User: The target is a DUF4276 family protein from Campylobacterota, possibly just one domain of it: MSNVLIVESENDKFFIEALITNISANIEIGQPICAIDEYECLGGMSNLEERLRALTHRIIKGEIDRVGIIFDADAVGIEERTDQIQEKIDLIVAELPEESNKVKFFIYIQNSEGHGELETVLKAIKSEDAIVADCLESWQECLPDNKKLSSKEFDKFWIQIYQRYDCCTKKEQKQAGLKCNNEVSLKEKAIWNFDNKILNDLKKFLNELGDE

The starting nanobody is: QVQLQESGGGLVAAGGSLRLSCAASGNTISDIIMGWYRQAPGKERELVASIYSDGSTNYADSVKGRFTISRDNAKNTVYLAMASLKPEDTAVYYCAATNTYVLPSLLSSPKLYQYWGQGTQVTVSS

Modelled complex:
Amino acid sequence: MSNVLIVESENDKFFIEALITNISANIEIGQPICAIDEYECLGGMSNLEERLRALTHRIIKGEIDRVGIIFDADAVGIEERTDQIQEKIDLIVAELPEESNKVKFFIYIQNSEGHGELETVLKAIKSEDAIVADCLESWQECLPDNKKLSSKEFDKFWIQIYQRYDCCTKKEQKQAGLKCNNEVSLKEKAIWNFDNKILNDLKKFLNELGDE
Amino acid sequence: QVQLQESGGGLVAAGGSLRLSCAASGNTISDIIMGWYRQAPGKERELVASIYSDGSTNYADSVKGRFTISRDNAKNTVYLAMASLKPEDTAVYYCAATNTYVLPSLLSSPKLYQYWGQGTQVTVSS
């Protein structure tokens, strides 16, 4: 029997994998539902529906106990995102045979103070001095309103600069695409405080999902 | 499928007490989230209390300290003990259940719940 987790992006997968390294949770994290190079998960609810349908074969065979779903709150917030996901769950459950309807669903919405996405959380849990990256705040403030990066674009850019220029050595920076990316930083570098209290709810969720 | 049946409603004087019951069939309540909602005339349905599978509970601010949700797994029944009743507690009370786990801050969304009882009327006279 398996506990399956659906995530939006490859970076979500890297983050959750890093977070569960120190917890006893049996969770299968599948291929993310959005393309690797998307800044936004356009069509994310449609892709979620397709992924849930793809799991029904395993659900009917009794191979899956629990299905977890993690999405970003973005601008719409936690409640609206949860309602959207629950609607997709209800569609799938209505199509299952009654005898296979024992699977349990789990929803978590990534957020910092009710909004945002993975990069919002990562920015909040940094453990290194963000000397170069913090200069981006002044750069963004300097821009005319019609040239400012969106909050989502800015946080992603901030994380890239933090990883590359505040946390990598000069030698690593020469190969920044290989050495200073999210996968390497989350798996191999000590630049994130995984004990930060803002992660307590997510850790509780992962323990509930992965518990026998 | 879970079927829910409420009982215990009625007319009671202000300051009085009632206990609502919600008998479940078709599934074990120890494995799901159960809640009580109420809907007063002309108002939207609102969460009153909820109970997780691990026994932890949550309450609306308007009823905290006066209402207690509990369950009896052997009888597959959830209860709402209501004390110090006020006229503004007058409503139809609904039992609800969901198989979806969320953190407590999201329990108030009615869309979360797949199973609903028929409702039982509680009327508090002044």

Where do they meet?

Advisor: The nanobody's CDR3 lies along the target strand from Lys104 to Ile109 and reaches the helical stretches Ile78 to Asp90 and Asp201 to Glu208. Numbering is sequential along each chain, with no antibody scheme. All structures and outcomes here are computed, and none has experimental support.

User: What happens with tyrosine in place of Asn58 and leucine in place of Pro110?

Advisor: The variant ranks higher and becomes the working design. Neither position, 58 in CDR2 or 110 in CDR3, touches the target steadily before or after, so contacts don't explain the gain, and neither edit can be credited alone.

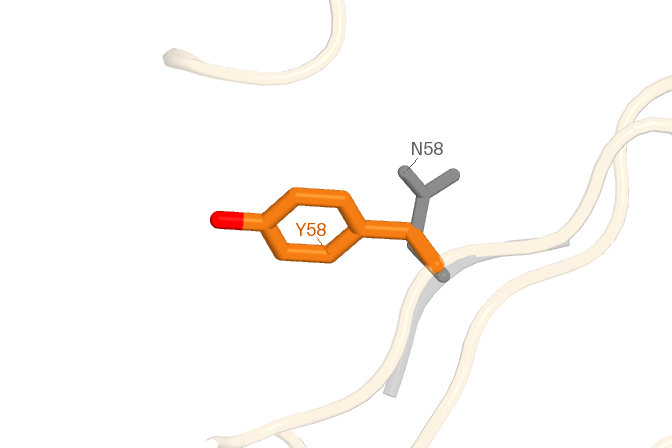
Tyrosine in place of Asn58, with the old side chain gray, the new one orange and no target residue near enough to appear in blue. In every panel, a dashed line is a polar contact in that particular model; a bond that most other predictions lack is treated as absent in the text.

User: And glycine in place of Tyr101, in CDR3?

Advisor: That is predicted to be damaging, so tyrosine stays. Glycine keeps the backbone hydrogen bonds to the target's Phe105 and Ile107, but the ring's packing against Phe106, Phe205 and Glu208 disappears. The binder's Thr100 also stops packing against target Gln86. Backbone pairing apparently needs the support of a side chain covering this largely aromatic patch.

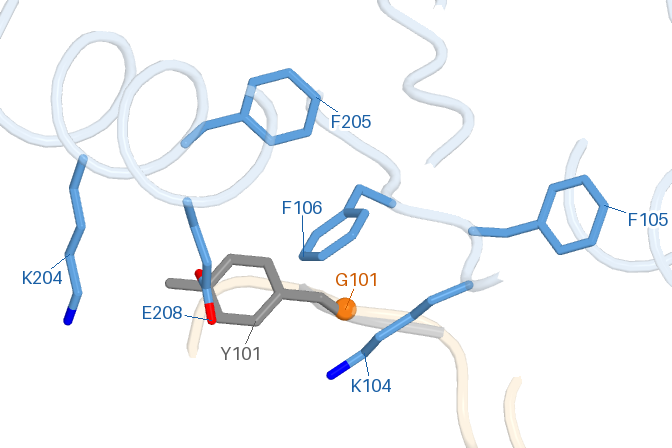
Glycine in place of Tyr101, with target residues including Phe106, Phe205 and Glu208.

User: What about valine in place of Asn99 with histidine in place of Lys111?

Advisor: The modelled interaction gets weaker, and both CDR3 edits are dropped. Position 99 only grazes the target either way. Histidine still rests against the target's Asp83 but loses lysine's packing and salt bridge with Glu87, while binder Asp31 loses its backbone hydrogen bond to target Lys104. Either edit could be responsible.

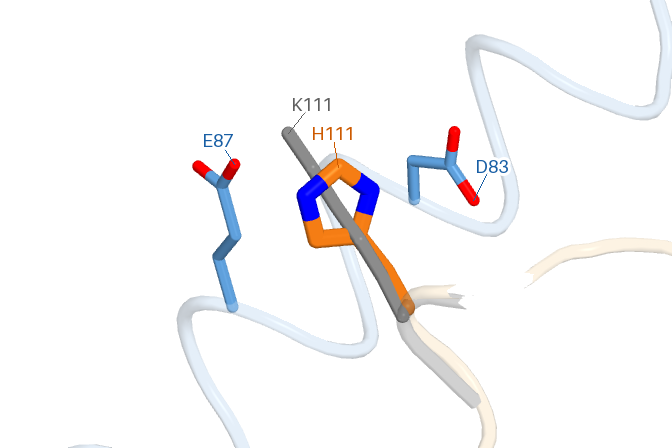
Histidine in place of Lys111, beside target Asp83 and Glu87.

User: How does threonine in place of Ser109 fare?

Advisor: It is predicted to be tolerated, without a gain, so serine remains. This CDR3 position trades a hydrogen bond to the target's Asp83 for packing against Thr82, plausibly an even exchange.

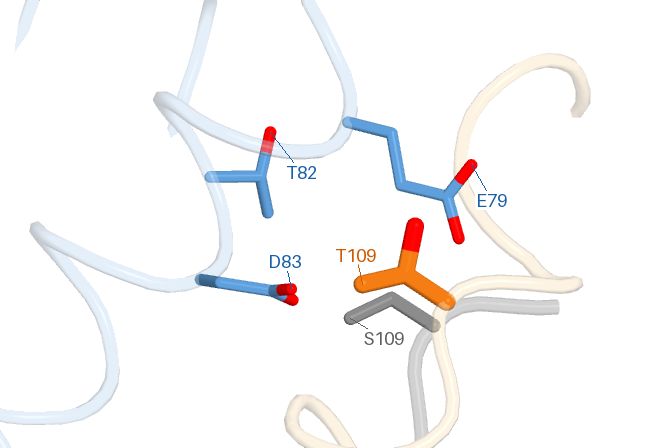
Threonine in place of Ser109, near target Glu79, Thr82 and Asp83.

User: And tyrosine in place of Ile32, in CDR1?

Advisor: It ranks about the same and is not kept. Neither side chain has a lasting contact with the target, so the ring seems to add nothing.

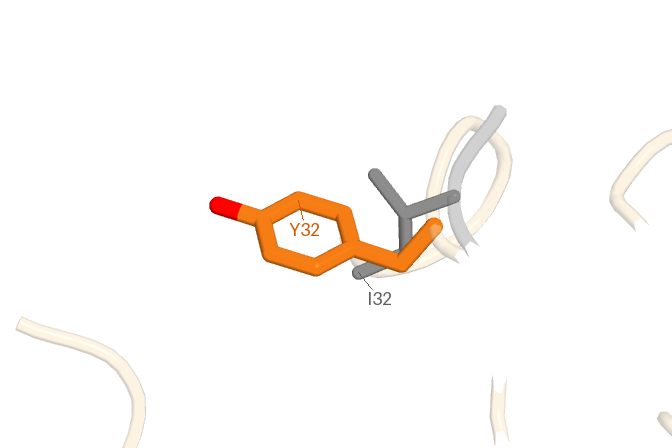
Tyrosine in place of Ile32, with no target residue close enough to draw.

User: What does glutamate in place of Asn99 do?

Advisor: The ranking is essentially unchanged, and asparagine stays. Both only brush the target's Lys104 and Phe105, and the new negative charge forms no salt bridge with that lysine. Binder Thr100 loses its packing against target Gln86, at no evident cost.

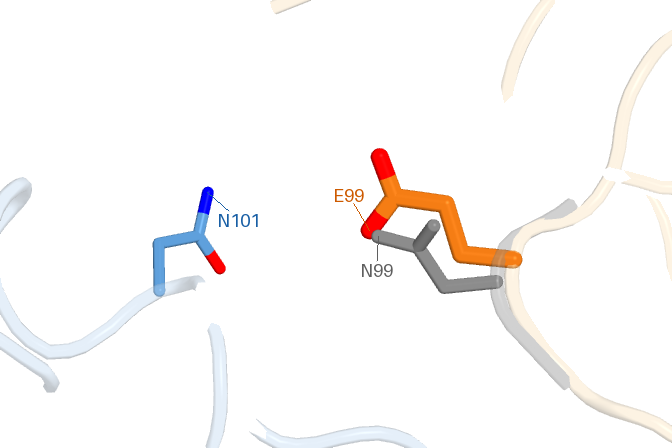
Glutamate in place of Asn99, near target Asn101.

User: What about phenylalanine in place of Tyr52, in CDR2?

Advisor: This is a poorer predicted binder, so tyrosine is retained. Only a hydroxyl is removed, and neither ring engages the target steadily, which leaves the decline unexplained.

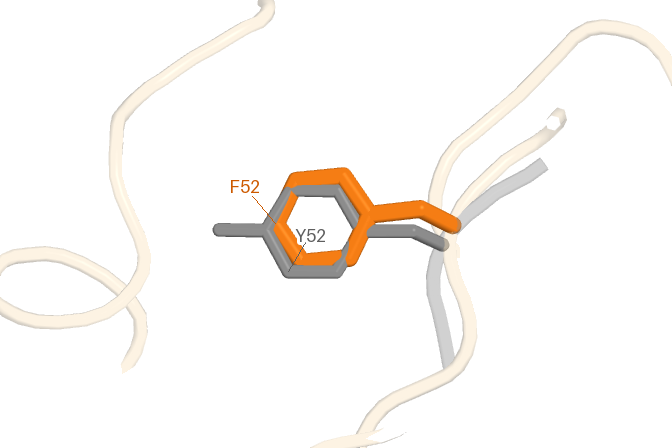
Phenylalanine in place of Tyr52, with no target residue within drawing range.

User: Suppose we have arginine in place of Asp31 and histidine in place of Leu112?

Advisor: The variant ranks worse, and neither edit is adopted. In CDR1, position 31 loses its backbone hydrogen bond to the target's Lys104, possibly because arginine suits a positive neighbor poorly. In CDR3, histidine packs against target Thr82 and Gln86 and hydrogen-bonds to the latter, which leucine only skimmed.

Other contacts shift too: binder Asp54 gains a salt bridge to target Lys204, binder Lys111 switches its bridge from Glu87 to Asp83, and binder Ser109 loses its bond to Asp83. The cause can't be assigned to one edit.

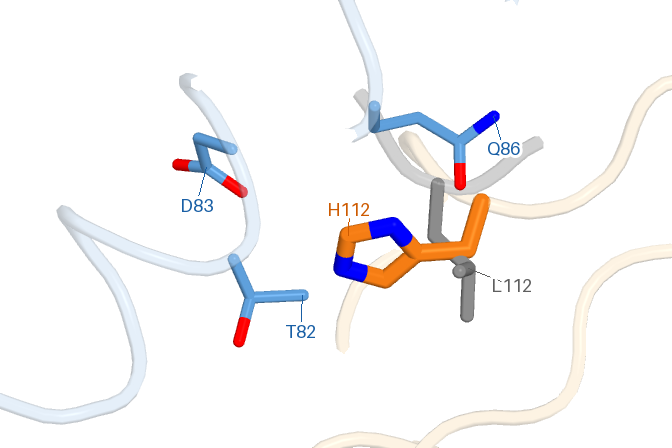
Histidine in place of Leu112, with target Thr82, Asp83 and Gln86.

User: And proline in place of Val102 with glutamine in place of Leu106?

Advisor: Together these CDR3 edits are predicted to be damaging, so the working design stands. Glutamine gives up leucine's contact with the target's Ile78, keeps Thr82 and hydrogen-bonds to the Ile107 backbone. Position 102 loses its faint touch on Ile107, and binder Tyr101 loses both its backbone pairing with Ile107 and its packing against Phe205. Proline is rigid and has no backbone NH, so it may disturb the strand pairing, though this variant doesn't isolate it.

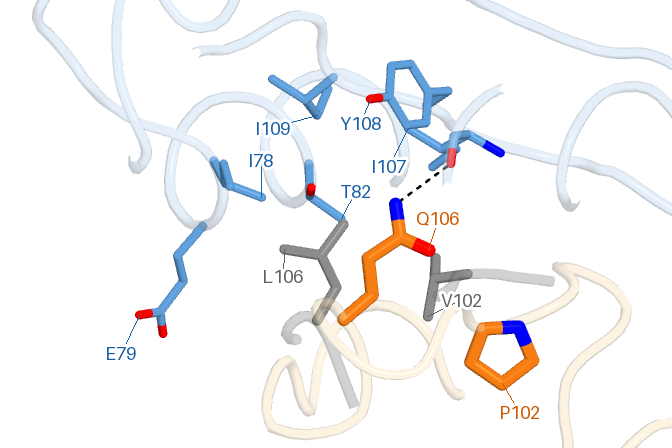
Glutamine in place of Leu106 and proline in place of Val102, with target residues including Ile78, Thr82 and Ile107.

User: How about tryptophan in place of Tyr101 and tyrosine in place of Leu103?

Advisor: The variant ranks lower, and both are set aside. Tryptophan keeps the old contacts and adds the target's Lys204. Tyrosine at 103 leaves Lys204, stays against Tyr108 and Asp201, and hydrogen-bonds to target Asn111 and the Ile109 backbone. These added contacts don't account for the decline, though the larger rings might strain CDR3.

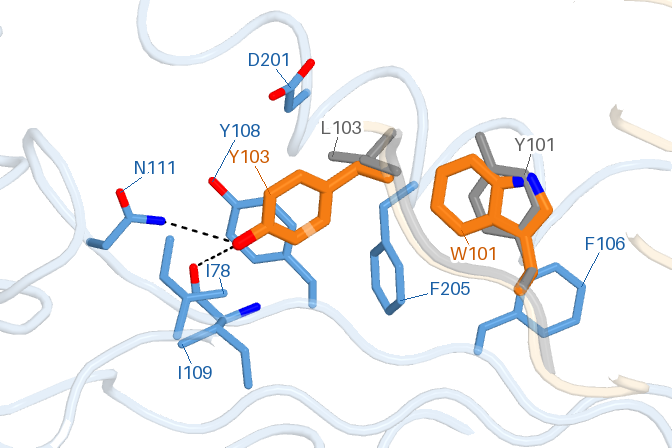
Tryptophan in place of Tyr101 and tyrosine in place of Leu103, with target residues including Phe106, Tyr108 and Phe205.

User: What about proline in place of Leu103?

Advisor: It is predicted to be advantageous and joins the working design. Proline still packs against the target's Tyr108 and Asp201 but no longer reaches Lys204. Binder Leu106 gains contact with target Ile109, while binder Thr100 loses packing against Gln86. A compact, rigid residue here may hold CDR3 in a shape that fits the strand.

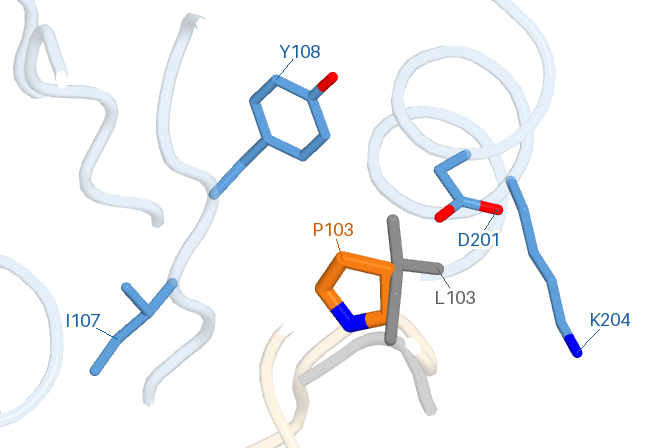
Proline in place of Leu103, with target Ile107, Tyr108, Asp201 and Lys204.

User: And glutamine in place of Leu106, on its own?

Advisor: The modelled interaction gets stronger, and glutamine is carried forward. Leucine lay against the target's Ile78, Thr82, Ile107 and Ile109. Glutamine packs against Ile78, Tyr108 and Ile109, and hydrogen-bonds to Thr82 and the backbone of Ile107 and Ile109. Binder Lys111 gains a backbone bond to target Asp83, although binder Ser108 loses its bond to Glu79.

The amide probably satisfies polar groups along the strand that leucine can only cover. The earlier decline with glutamine may therefore reflect Pro102 or the absence of Pro103.

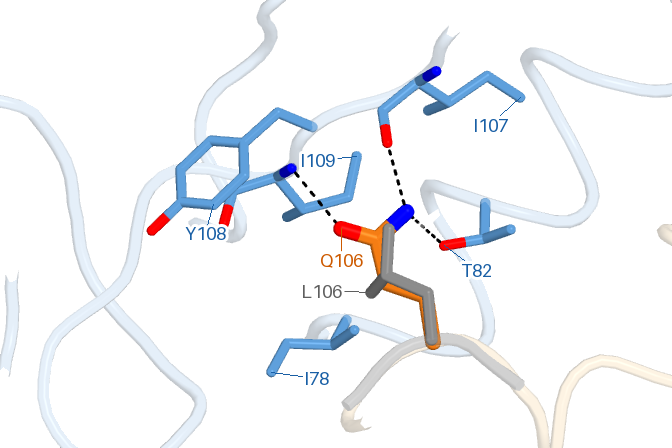
Glutamine in place of Leu106, with target Ile78, Thr82 and Ile107 to Ile109.

User: What happens with asparagine in place of Lys111?

Advisor: It is predicted to be tolerated, with no improvement, so lysine stays. Asparagine keeps the backbone bond and packing with the target's Asp83 but loses contact with Glu87. That salt bridge appears dispensable here, which cautions against blaming it for the earlier histidine variant's result.

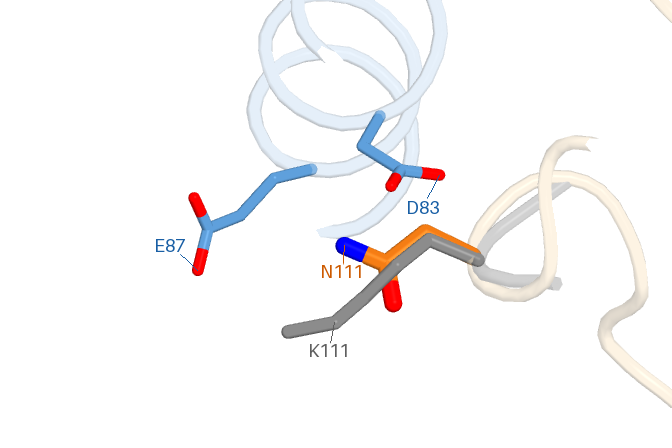
Asparagine in place of Lys111, beside target Asp83 and Glu87.

User: And tryptophan in place of Asp54, in CDR2?

Advisor: It ranks worse, so aspartate remains. In the working design, aspartate forms a salt bridge with the target's Lys204 while sitting near the like-charged Glu208. Tryptophan packs against Glu208 but forfeits the bridge, and binder Asp31 loses its backbone bond to target Lys104. Those losses seem to outweigh any relief from repulsion.

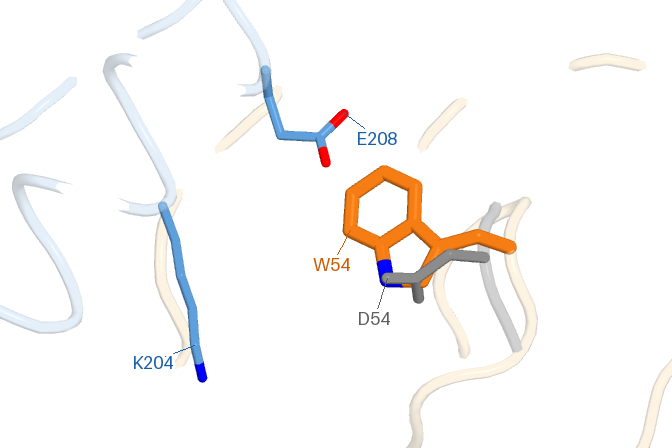
Tryptophan in place of Asp54, with target Lys204 and Glu208.

User: What about phenylalanine in place of Pro103 and glutamine in place of Ser109?

Advisor: This is a far poorer predicted binder, and both edits are discarded. Proline lay against the target's Tyr108 and Asp201, and serine against Thr82 with a bond to Asp83. The variant has no reliably placed complex, so its contacts can't be read. Both replacements are bulkier, making crowding possible at either position.

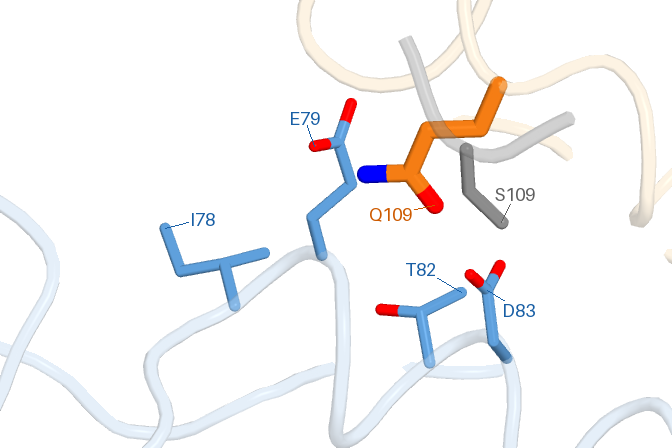
Glutamine in place of Ser109, with target Ile78, Glu79, Thr82 and Asp83.

User: And leucine in place of Thr98 with threonine in place of Ser109?

Advisor: The variant ranks much lower, and the working design is unchanged. Position 98, in CDR3, loses its light touch on the target's Gln86. Threonine at 109 packs against Glu79 and Thr82 without serine's bond to Asp83. Binder Gln106 loses its bonds to target Thr82 and Ile107, and binder Lys111 its backbone bond to Asp83, despite new bonds from binder Ser105 to target Asp201. Threonine alone was tolerated in an earlier design, so leucine or the combination is suspect, but that remains an inference.

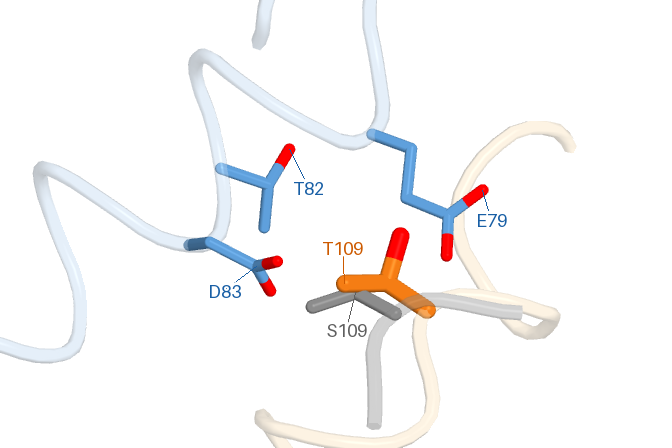
Threonine in place of Ser109, shown with target Glu79, Thr82 and Asp83.

User: Which design is best overall?

Advisor: The one carrying Tyr58, Pro103, Gln106 and Leu110. It ranks far better than the start, with a confidently predicted interface: QVQLQESGGGLVAAGGSLRLSCAASGNTISDIIMGWYRQAPGKERELVASIYSDGSTYYADSVKGRFTISRDNAKNTVYLAMASLKPEDTAVYYCAATNTYVPPSQLSSLKLYQYWGQGTQVTVSS

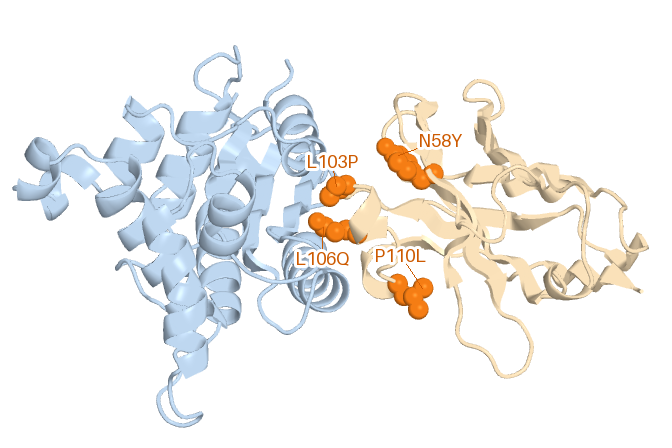
The whole final complex, with the target pale blue, the binder pale orange and the changed side chains as orange spheres.

User: What does this target want from a binder?

Advisor: The predictions favor a CDR3 that pairs with the target's strand. Binder Tyr101 bonds to the Phe105 and Ile107 backbone while its ring covers Phe106 and Phe205, with Thr100 alongside bonding to Gln86. They favor compact proline at binder position 103, against Tyr108, and with it a glutamine amide at 106, reaching Thr82 and the strand backbone.

Around that core, they favor aspartate at binder position 54 facing Lys204, a small hydroxyl side chain at 109, and retaining Asp31 and Tyr52. Position 111 accepts lysine or asparagine against Asp83. Tyr58 and Leu110 are supported only as a pair.

The predictions argue against glycine at 101, tryptophan at 54 and phenylalanine at 52. Proline at 102, aromatic rings at 103, leucine at 98 and glutamine at 109 also warrant caution, though each appears only alongside another edit.